# Designing a minibinder against a Marinomonas response regulator

The target is a response regulator receiver domain-containing protein from Marinomonas.

Target sequence: MTLRILLVDDSKVSRLALSKALRKIDETLDISEAASADAAEQYLETTTVDCVLIDYNMPDRNGLELAEALFLSHPAIKKTLVTANIQDTLRERALSMGVGFIAKPAKPEELAAVLGA

Starting binder: MPSREERRREMIRKTREFIRLVERASEEELRRLALEVFPDDPFMKQLLLEVIAEGDKRELREYLEAYLEELEA

Here is the predicted structure of the unmutated complex.
């Protein structure tokens, strides 16, 4: 069974780095990308995924606002922030919502945990 | 104070020069370049230093090219 992952981040370098790190763990992953919160929601209107990895700092809506919206529309999707924003208050907010938290750049063991390894 | 556009053009120049040096610079020189080009970008510094330590010059070039593409967009 192939896991379906959506990467939500407005930085091409960040998405590339995360995609490469994920494929080193499991080269069979079905990885899709969205450059904004709106693009992510549009993608999810017609497609489902198992996990979303979301950057906090995005224009318009931040990653936690997107995660909140997705809890209402797609409650079964596992949600994790992967962000350079390492403020304790952000981490605490994410975890209190049931959203995982990984500091960029994501380490292999952290990504494996998200994938359920 | 350099303008936003002047800073962007300077970053393009520095990133292109870094890309030109990937294949022939030593590991120590590449580490120095990562710190010099990205002094205020902890994510890029950590990412590039890890790739440099692994010796994966193809991956290093790919990240620098992706960064450059976004600057030029």
């Amino acid at each position: 069974m192939t896991l379906r992952i959506l990467l939500v981040d407005d930085s091409k370098v960040s998405r590339l780095a995360l995609s490469k790190a994920l494929r080193k763990i499991d080269e069979t992953l079905d990885i899709s990308e969205a450059a904004s919160a709106d693009a992510a929601e549009q993608y999810l209107e017609t497609t489902t995924v198992d996990c979303v990895l979301i950057d906090y700092n995005m224009p318009d809506r931040n990653g936690l606002e997107l995660a909140e919206a997705l809890f209402l529309s797609h409650p079964a999707i596992k949600k994790t922030l992967v962000t350079a924003n390492i403020q304790d208050t952000l981490r605490e907010r994410a975890l209190s919502m049931g959203v995982g938290f990984i500091a960029k750049p994501a380490k292999p063991e952290e990504l494996a945990a998200v994938l359920g390894a | 104070m350099p303008s936003r556009e002047e800073r962007r053009r300077e970053m393009i120049r520095k990133t292109r020069e870094f890309i030109r040096l990937v294949e022939r610079a030593s590991e120590e020189e590449l580490r120095r370049l990562a710190l010099e080009v990205f002094p205020d970008d902890p994510f890029m510094k950590q990412l590039l230093l890890e790739v440099i330590a692994e010796g994966d010059k193809r991956e290093l070039r790919e990240y620098l090219e992706a960064y450059l593409e976004e600057l030029e967009a």

Binding was never measured; every structure and outcome here is a computational prediction.

## Trial 1

The binder's Phe43 goes to Met, Ala66 to Glu, Glu69 to Leu and Glu70 to Arg. The calculation strongly disfavors the set and cannot place the binder reliably. In the starting design, Phe43 rests against target Ser14, Lys104 and Pro105, while the other three surround target Lys12. Removing the Glu69 salt bridge and putting a positive Arg beside that lysine may both hurt. The start remains the working design.

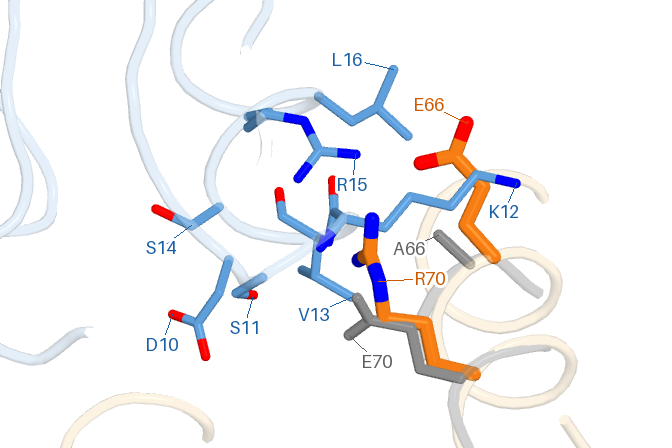
Glu70 to Arg and Ala66 to Glu, overlaid on the earlier pose near target Ser11, Lys12 and Val13, with old side chains gray, new ones orange and target residues blue. The close-ups each come from a single predicted structure, whose polar contacts are dashed; the text follows the consensus of the predictions, so the two can differ.

## Trial 2

Binder Glu62 to Asp and Ala66 to Val are together favored by the calculation. Asp62 keeps the salt bridge to target Lys20. Val66 retains alanine's contacts with target Lys12 and Val13 and also reaches Leu16. Better filling of this nonpolar patch is a plausible reason, though the mutations are not tested separately. Both enter the working design.

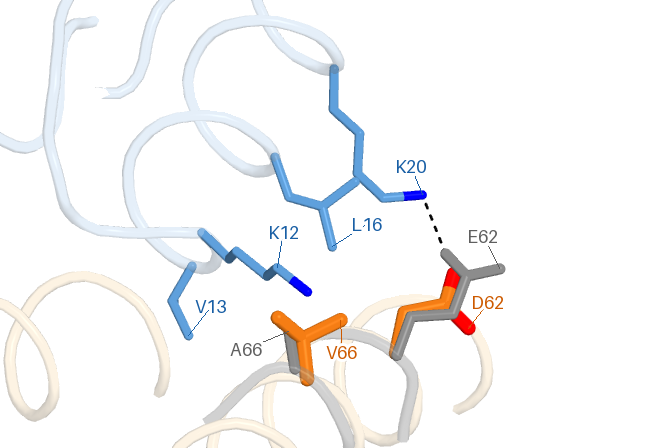
Ala66 to Val and Glu62 to Asp, with target Lys12, Val13, Leu16 and Lys20.

## Trial 3

Tyrosines replace two binder residues, Leu47 to Tyr and Glu70 to Tyr. The pair is heavily disfavored, and no dependable complex emerges. Leu47 lies against target Ala17, where a ring may not fit, and Glu70 hydrogen-bonds to the backbone of target Lys12. Either change could be responsible, and neither is kept.

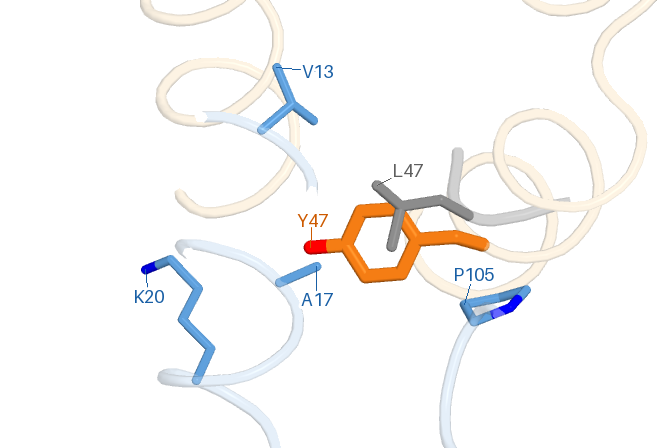
Leu47 to Tyr, superimposed on the earlier pose beside target Val13, Ala17 and Pro105.

## Trial 4

This trial changes binder Glu17 to Ala, Pro42 to Arg, Asp62 to Glu and Glu70 to Asp. The calculation favors it. Asp70 keeps the hydrogen bond to the target's Lys12 backbone and adds bonds to Ser11 and the Val13 backbone. A short carboxylate suits the start of a helix such as this one, where backbone NH groups lack partners.

The restored Glu62 pairs with target Lys20 and touches Leu16, Arg42 grazes target Ile86 and Lys104, and Ala17 is away from the interface. Binder Met44 also gains contact with target Val13, and binder Glu59 switches its salt bridge from target Lys24 to Lys20. Asp70 offers an attractive explanation, but the credit belongs to the set, which becomes the working design.

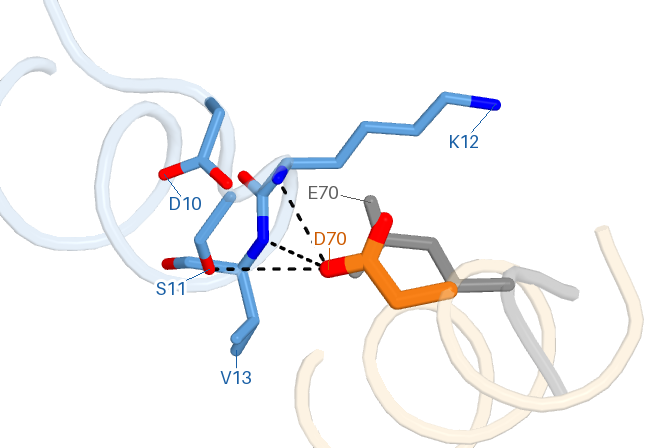
Glu70 to Asp, with target Asp10, Ser11, Lys12 and Val13.

## Trial 5

Binder Phe43 to Met, Glu50 to Asp, Glu54 to Asp and Tyr67 to Trp are disfavored by a wide margin. Met43 still meets target Lys104 and Pro105 but misses Ser14 and Ala17, which the phenyl ring reaches in the working design. The shorter acids lose Glu50's salt bridge to target Lys107 and Glu54's faint contact with Lys24. Trp67 stays on target Val13. The variant is dropped.

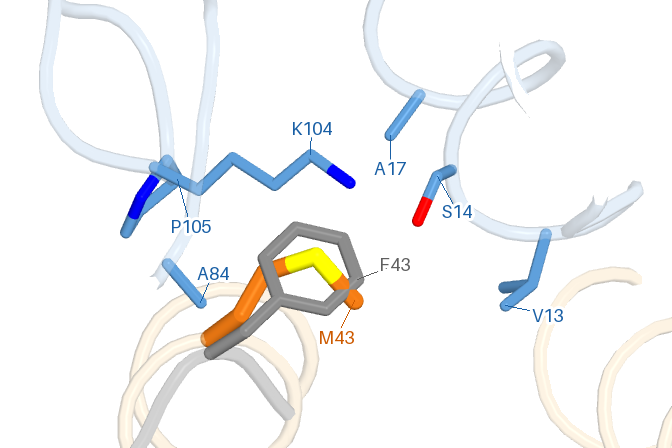
Phe43 to Met, among target Ser14, Ala17, Lys104 and Pro105.

## Trial 6

The binder mutations are Leu33 to Ile in helix 2, and Lys45 to Arg and Val51 to Ala in helix 3. They are disfavored by the calculation and are not retained. None of these positions has a lasting target contact before or after, yet binder Glu50 loses target Lys107 and binder Tyr67 loses target Val13. A shift in the binder's own packing is possible, but the contacts do not reveal the cause.

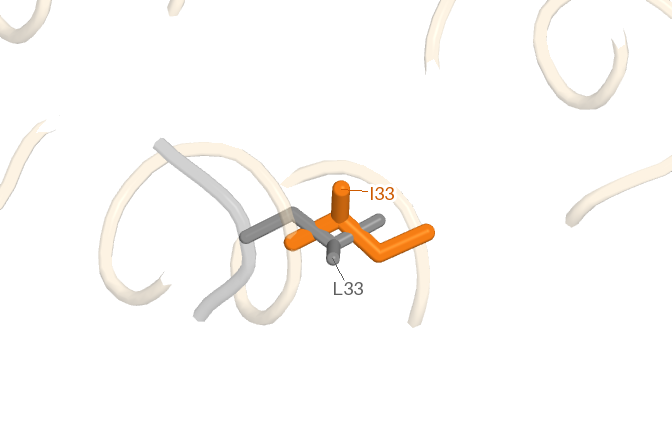
Leu33 to Ile, with no target residue near enough to show.

## Trial 7

With binder Phe43 to Leu, Tyr63 to Trp and Asp70 to Gln, the design is sharply disfavored and its placement becomes uncertain. Tyr63 normally lies across target Leu16, Ala17 and Lys20, where a larger indole may be crowded. The Phe43 ring and the Asp70 carboxylate disappear at the same time, so the blame cannot be divided. The working design stands.

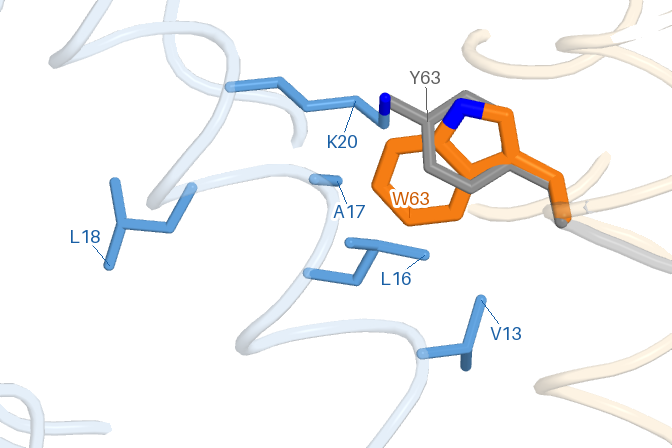
Tyr63 to Trp, laid over the earlier pose near target Leu16, Ala17 and Lys20.

## Trial 8

Binder Phe43 goes to Val, Glu59 to Lys, Tyr67 to Arg and Glu69 to Gln. The calculation strongly disfavors the result. Val43 holds target Lys104 and Pro105 but falls short of Ser14 and Ala17. Lys59 gives up the salt bridge to target Lys20, as expected from a charge reversal, and the Glu50 link to target Lys107 also goes. Arg67 still touches target Val13 and Gln69 gains a hydrogen bond to target Lys12, but the set is discarded.

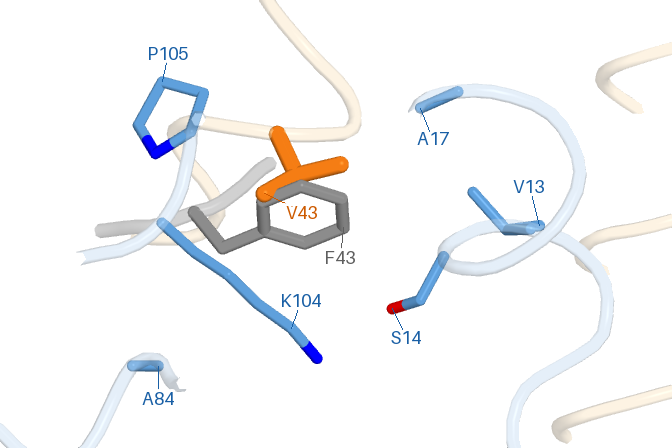
Phe43 to Val, with target Ser14, Ala17, Lys104 and Pro105.

## Trial 9

Changing binder Arg42 to Lys, Glu59 to Tyr, Glu62 to Thr and Tyr67 to Trp is heavily disfavored. Both salt bridges from helix 4 to target Lys20 vanish. Tyr59 leans on target Leu16 and Lys20, Thr62 only brushes Leu16, Lys42 makes no lasting contact, and Trp67 remains on target Val13.

Binder Glu54 picks up Lys20, but Met44, Glu50 and Tyr63 lose target Val13, Lys107 and Lys20, respectively. The acidic pair may help hold the surrounding interface in position. Nothing carries forward.

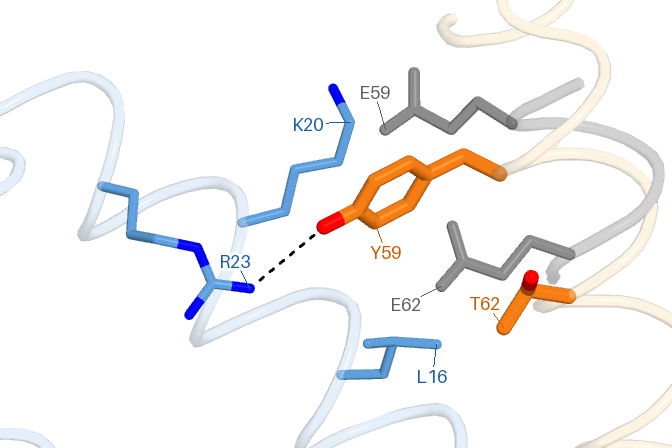
Glu59 to Tyr and Glu62 to Thr, beside target Leu16, Lys20 and Arg23.

## Trial 10

Binder Glu59 to Arg, Glu69 to Pro and Asp70 to Tyr are strongly disfavored, leaving no trustworthy model of the complex. Arg would bring like charge to target Lys20, proline tends to disrupt a helix, and Tyr is unlikely to reproduce Asp70's hydrogen bonds around target Ser11. Any of these could matter, and all are set aside.

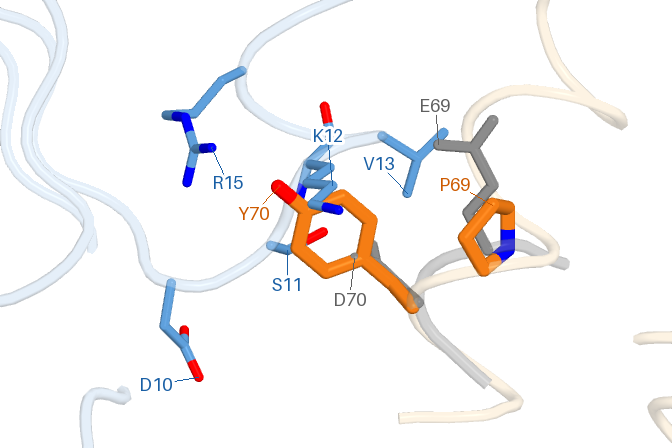
Asp70 to Tyr and Glu69 to Pro, overlaid on the earlier pose near target Ser11, Lys12 and Val13.

## Trial 11

Here binder Arg42 goes to Pro, Gln46 to Asn, Leu47 to Val and Asp70 to Gln. The calculation disfavors this by a large margin. The smaller helix 3 residues withdraw from the target: Pro42 loses its light contacts, Asn46 leaves Pro105, and Val47 just skims Ala17. Binder Phe43 trades target Pro105 for Val13, and Glu50 loses target Lys107.

Gln70 bonds to the backbone of target Asp10 and Lys12 but no longer to Ser11 or Val13. The interface appears to shift at both ends, and the working design is unchanged.

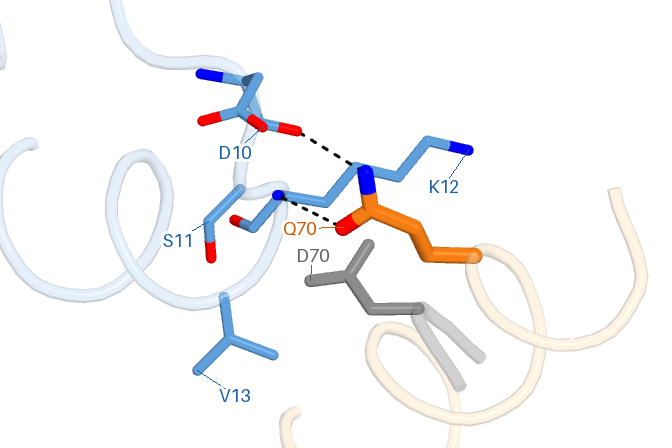
Asp70 to Gln, with target Asp10, Ser11, Lys12 and Val13.

## Trial 12

Binder Phe43 to Leu is paired with Asp70 to Tyr. The pair is strongly disfavored and dropped, with no reliable binding arrangement predicted. Altering just the ring near target Pro105 and the carboxylate near target Ser11 is enough to unsettle the model, which suggests that at least one is an anchor.

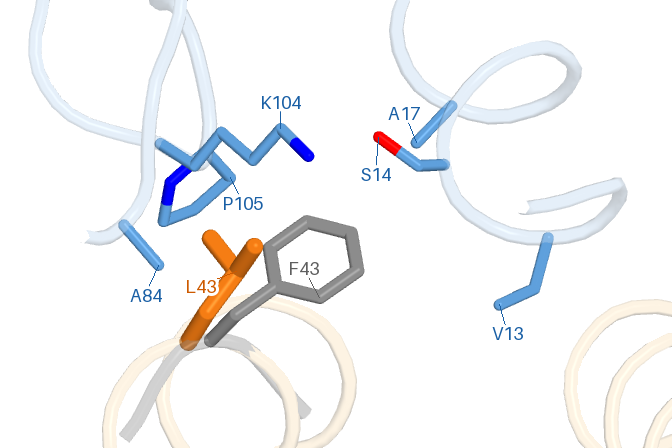
Phe43 to Leu, superimposed on the earlier pose among target Ser14, Ala17, Lys104 and Pro105.

## Trial 13

Binder Phe43 to Gln, Gln46 to Phe, Glu62 to Tyr and Asp70 to Trp come out heavily disfavored. The binder's position is too uncertain to read new contacts. A ring at 46, beside target Pro105, does not rescue a design with polar Gln at 43, though the acids facing target Lys20 and Ser11 are replaced too. None of these mutations is adopted.

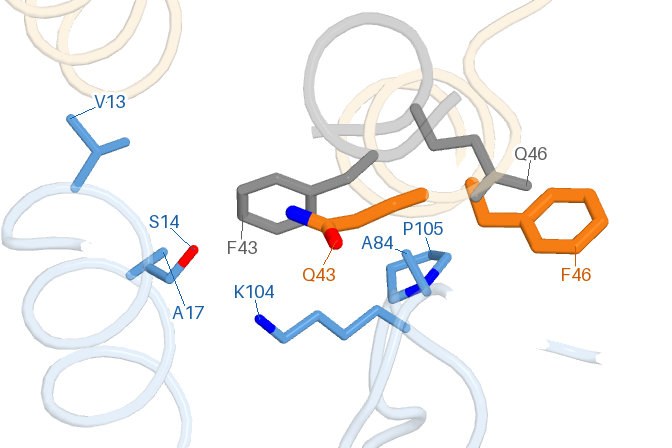
Phe43 to Gln and Gln46 to Phe, near target Ser14, Lys104 and Pro105.

## Trial 14

Three binder glutamates change: Glu50 to Ser, Glu62 to Pro and Glu69 to Lys. The calculation sharply disfavors them. Ser50 loses target Lys107, Lys69 leaves target Lys12, and Pro62 gives up the Lys20 salt bridge while scarcely reaching Leu16. Binder Glu59 also fits less closely against Lys20, and Asp70 loses its bond to the Lys12 backbone. A proline distorting helix 4 could explain this spread. The glutamates stay.

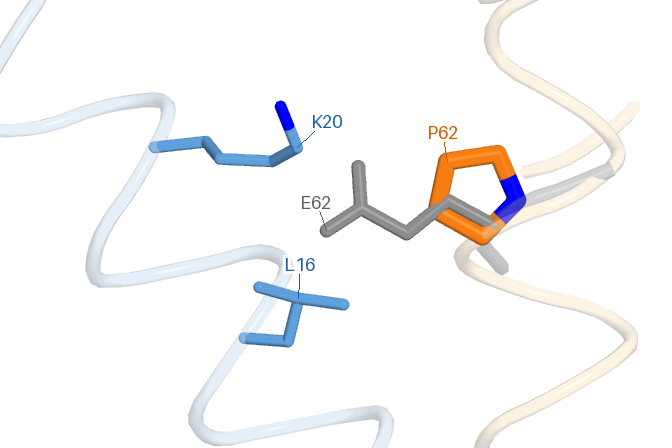
Glu62 to Pro, with target Leu16 and Lys20.

## Trial 15

Binder Leu47 to Ile and Glu50 to Leu are strongly disfavored and go no further. Ile47 touches target Pro105 instead of Ala17, Leu50 has no lasting contact in place of the Lys107 salt bridge, and binder Tyr67 slips off target Val13. Ile branches closer to the backbone than Leu, so a poorer fit is plausible, although the change at 50 confounds that reading.

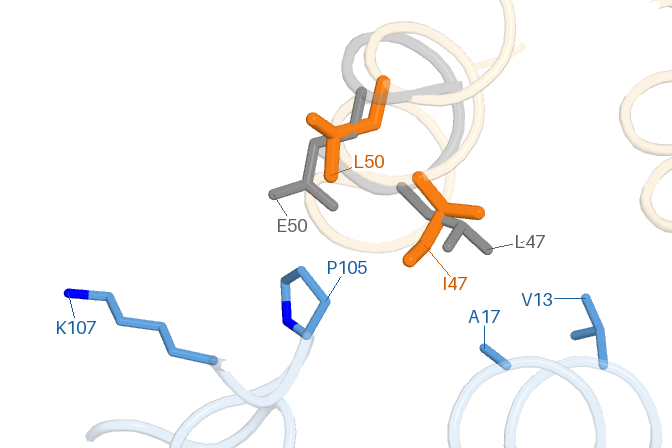
Leu47 to Ile and Glu50 to Leu, near target Ala17, Pro105 and Lys107.

## Trial 16

The binder takes Met44 to Gln, Glu50 to Gln, Glu59 to Asp and Tyr67 to Phe. This combination is disfavored by a wide margin and left behind. Gln44 has only a marginal contact with target Val13, and Gln50 exchanges the Lys107 salt bridge for a faint touch on target Pro105. Asp59 and Phe67 preserve their contacts with target Lys20 and Val13. Less nonpolar cover on Val13 may contribute, but the contacts hardly explain so large a drop.

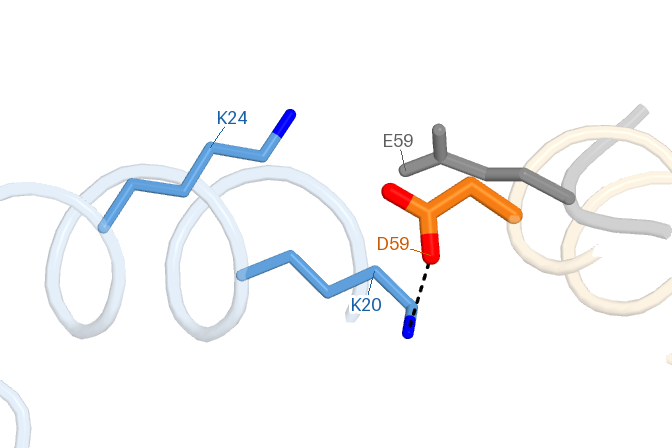
Glu59 to Asp, with target Lys20 and Lys24.

## Trial 17

For binder Phe43 to Tyr, Tyr67 to Met and Glu69 to Gln, the calculation returns a strongly disfavored design. Met67 still meets target Val13, and Gln69 grazes target Lys12 as Glu did. Tyr43 keeps target Lys104 and Pro105 but loses Ser14 and Ala17, suggesting that even an added hydroxyl can unseat the ring. The working design is retained.

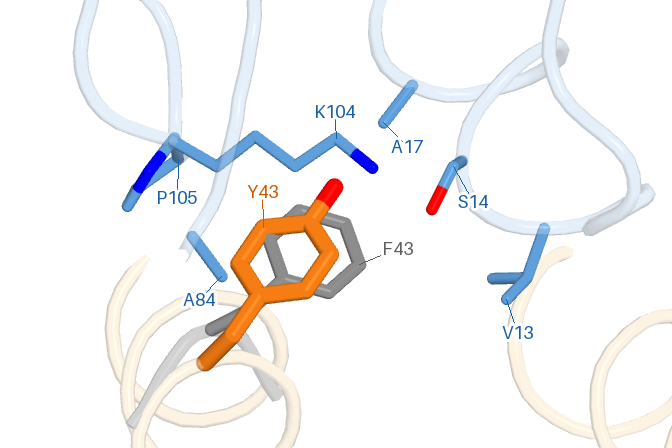
Phe43 to Tyr, among target Ser14, Ala17, Lys104 and Pro105.

## Trial 18

Binder Arg42 to Trp, Phe43 to Ile, Glu59 to Tyr and Tyr67 to Trp are heavily disfavored, and the complex cannot be modelled with confidence. The set removes the ring at 43 and an acid facing target Lys20, while adding bulk near target Ile86 and Val13. These effects cannot be separated, and the variant is abandoned.

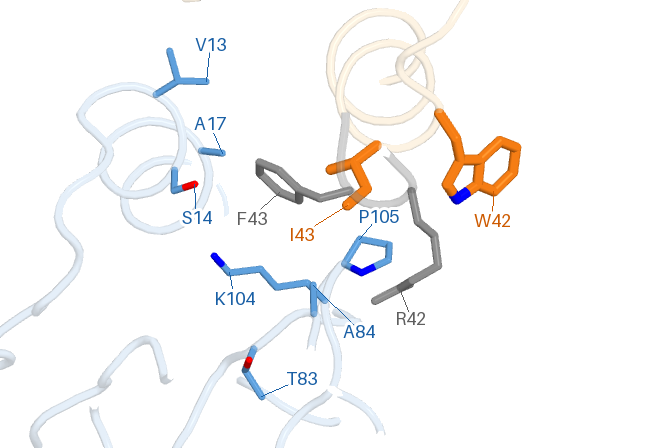
Phe43 to Ile and Arg42 to Trp, near target Ser14, Ala84, Lys104 and Pro105.

## Trial 19

In binder helix 3, Gln46 goes to Glu, Leu48 to Ala and Glu50 to Met. The calculation favors the set, and it becomes the working design. Glu46 lies against target Pro105 as Gln did, position 48 stays clear of the target, and Met50 has no lasting contact. The contacts do not explain the gain. They do show that the salt bridge to target Lys107, lost in several disfavored variants, is dispensable in this setting.

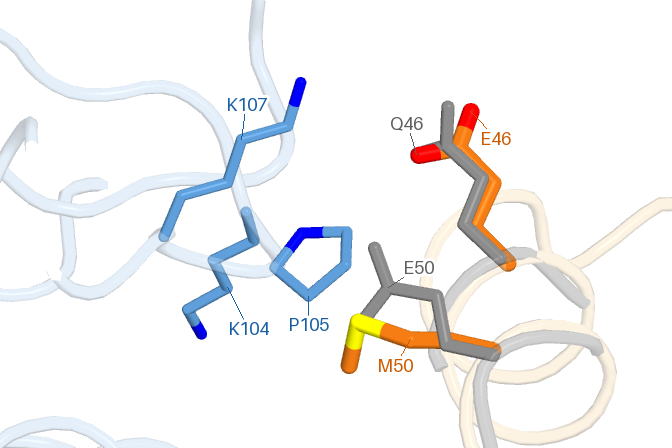
Gln46 to Glu and Glu50 to Met, with target Lys104, Pro105 and Lys107.

## The resulting design

The best design overall comes from trial 19. It is strongly favored over the start, and its interface is predicted with confidence. It carries Glu17 to Ala, Pro42 to Arg, Gln46 to Glu, Leu48 to Ala, Glu50 to Met, Ala66 to Val and Glu70 to Asp.

Final binder: MPSREERRREMIRKTRAFIRLVERASEEELRRLALEVFPDDRFMKELALMVIAEGDKRELREYLEVYLEDLEA

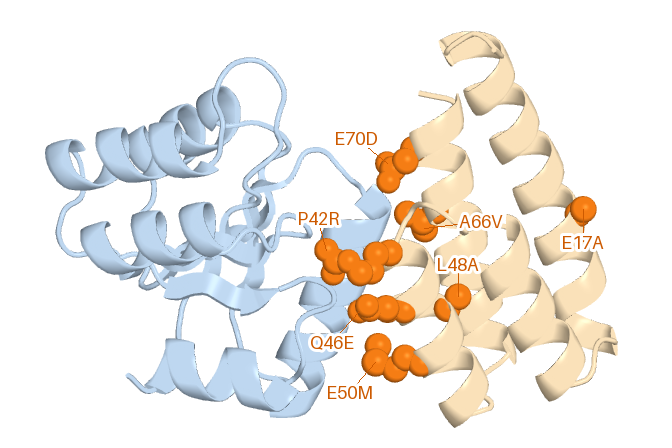
The whole final complex, with the target pale blue, the binder pale orange and side chains that differ from the start as orange spheres.

## What this target wants from a binder

The predictions favor nonpolar cover over the target's Val13, Leu16 and Ala17, supplied by binder Met44, Leu47, Tyr63, Val66 and Tyr67. Beside these, binder Phe43 fits against target Ser14, Lys104 and Pro105. Every variant replacing Phe43, Leu47 or Tyr67 is strongly disfavored, though always alongside other mutations. Binder Glu46 also rests on Pro105, and Arg42 touches target Ile86 and hydrogen-bonds to the Ala84 backbone.

Around this center, the predictions favor acids. Binder Glu59 and Glu62 pair with target Lys20, Glu54 with Lys24, and Glu69 with Lys12. At binder position 70, a short Asp bonds to target Ser11 and the backbone of Lys12 and Val13.

The calculations argue against designs that put positive charges opposite Lys12 or Lys20, prolines in helix 4, or Gln, Arg or an aromatic residue at 70. Mutations away from the interface also deserve checking, since they can disturb predicted contacts without touching the target.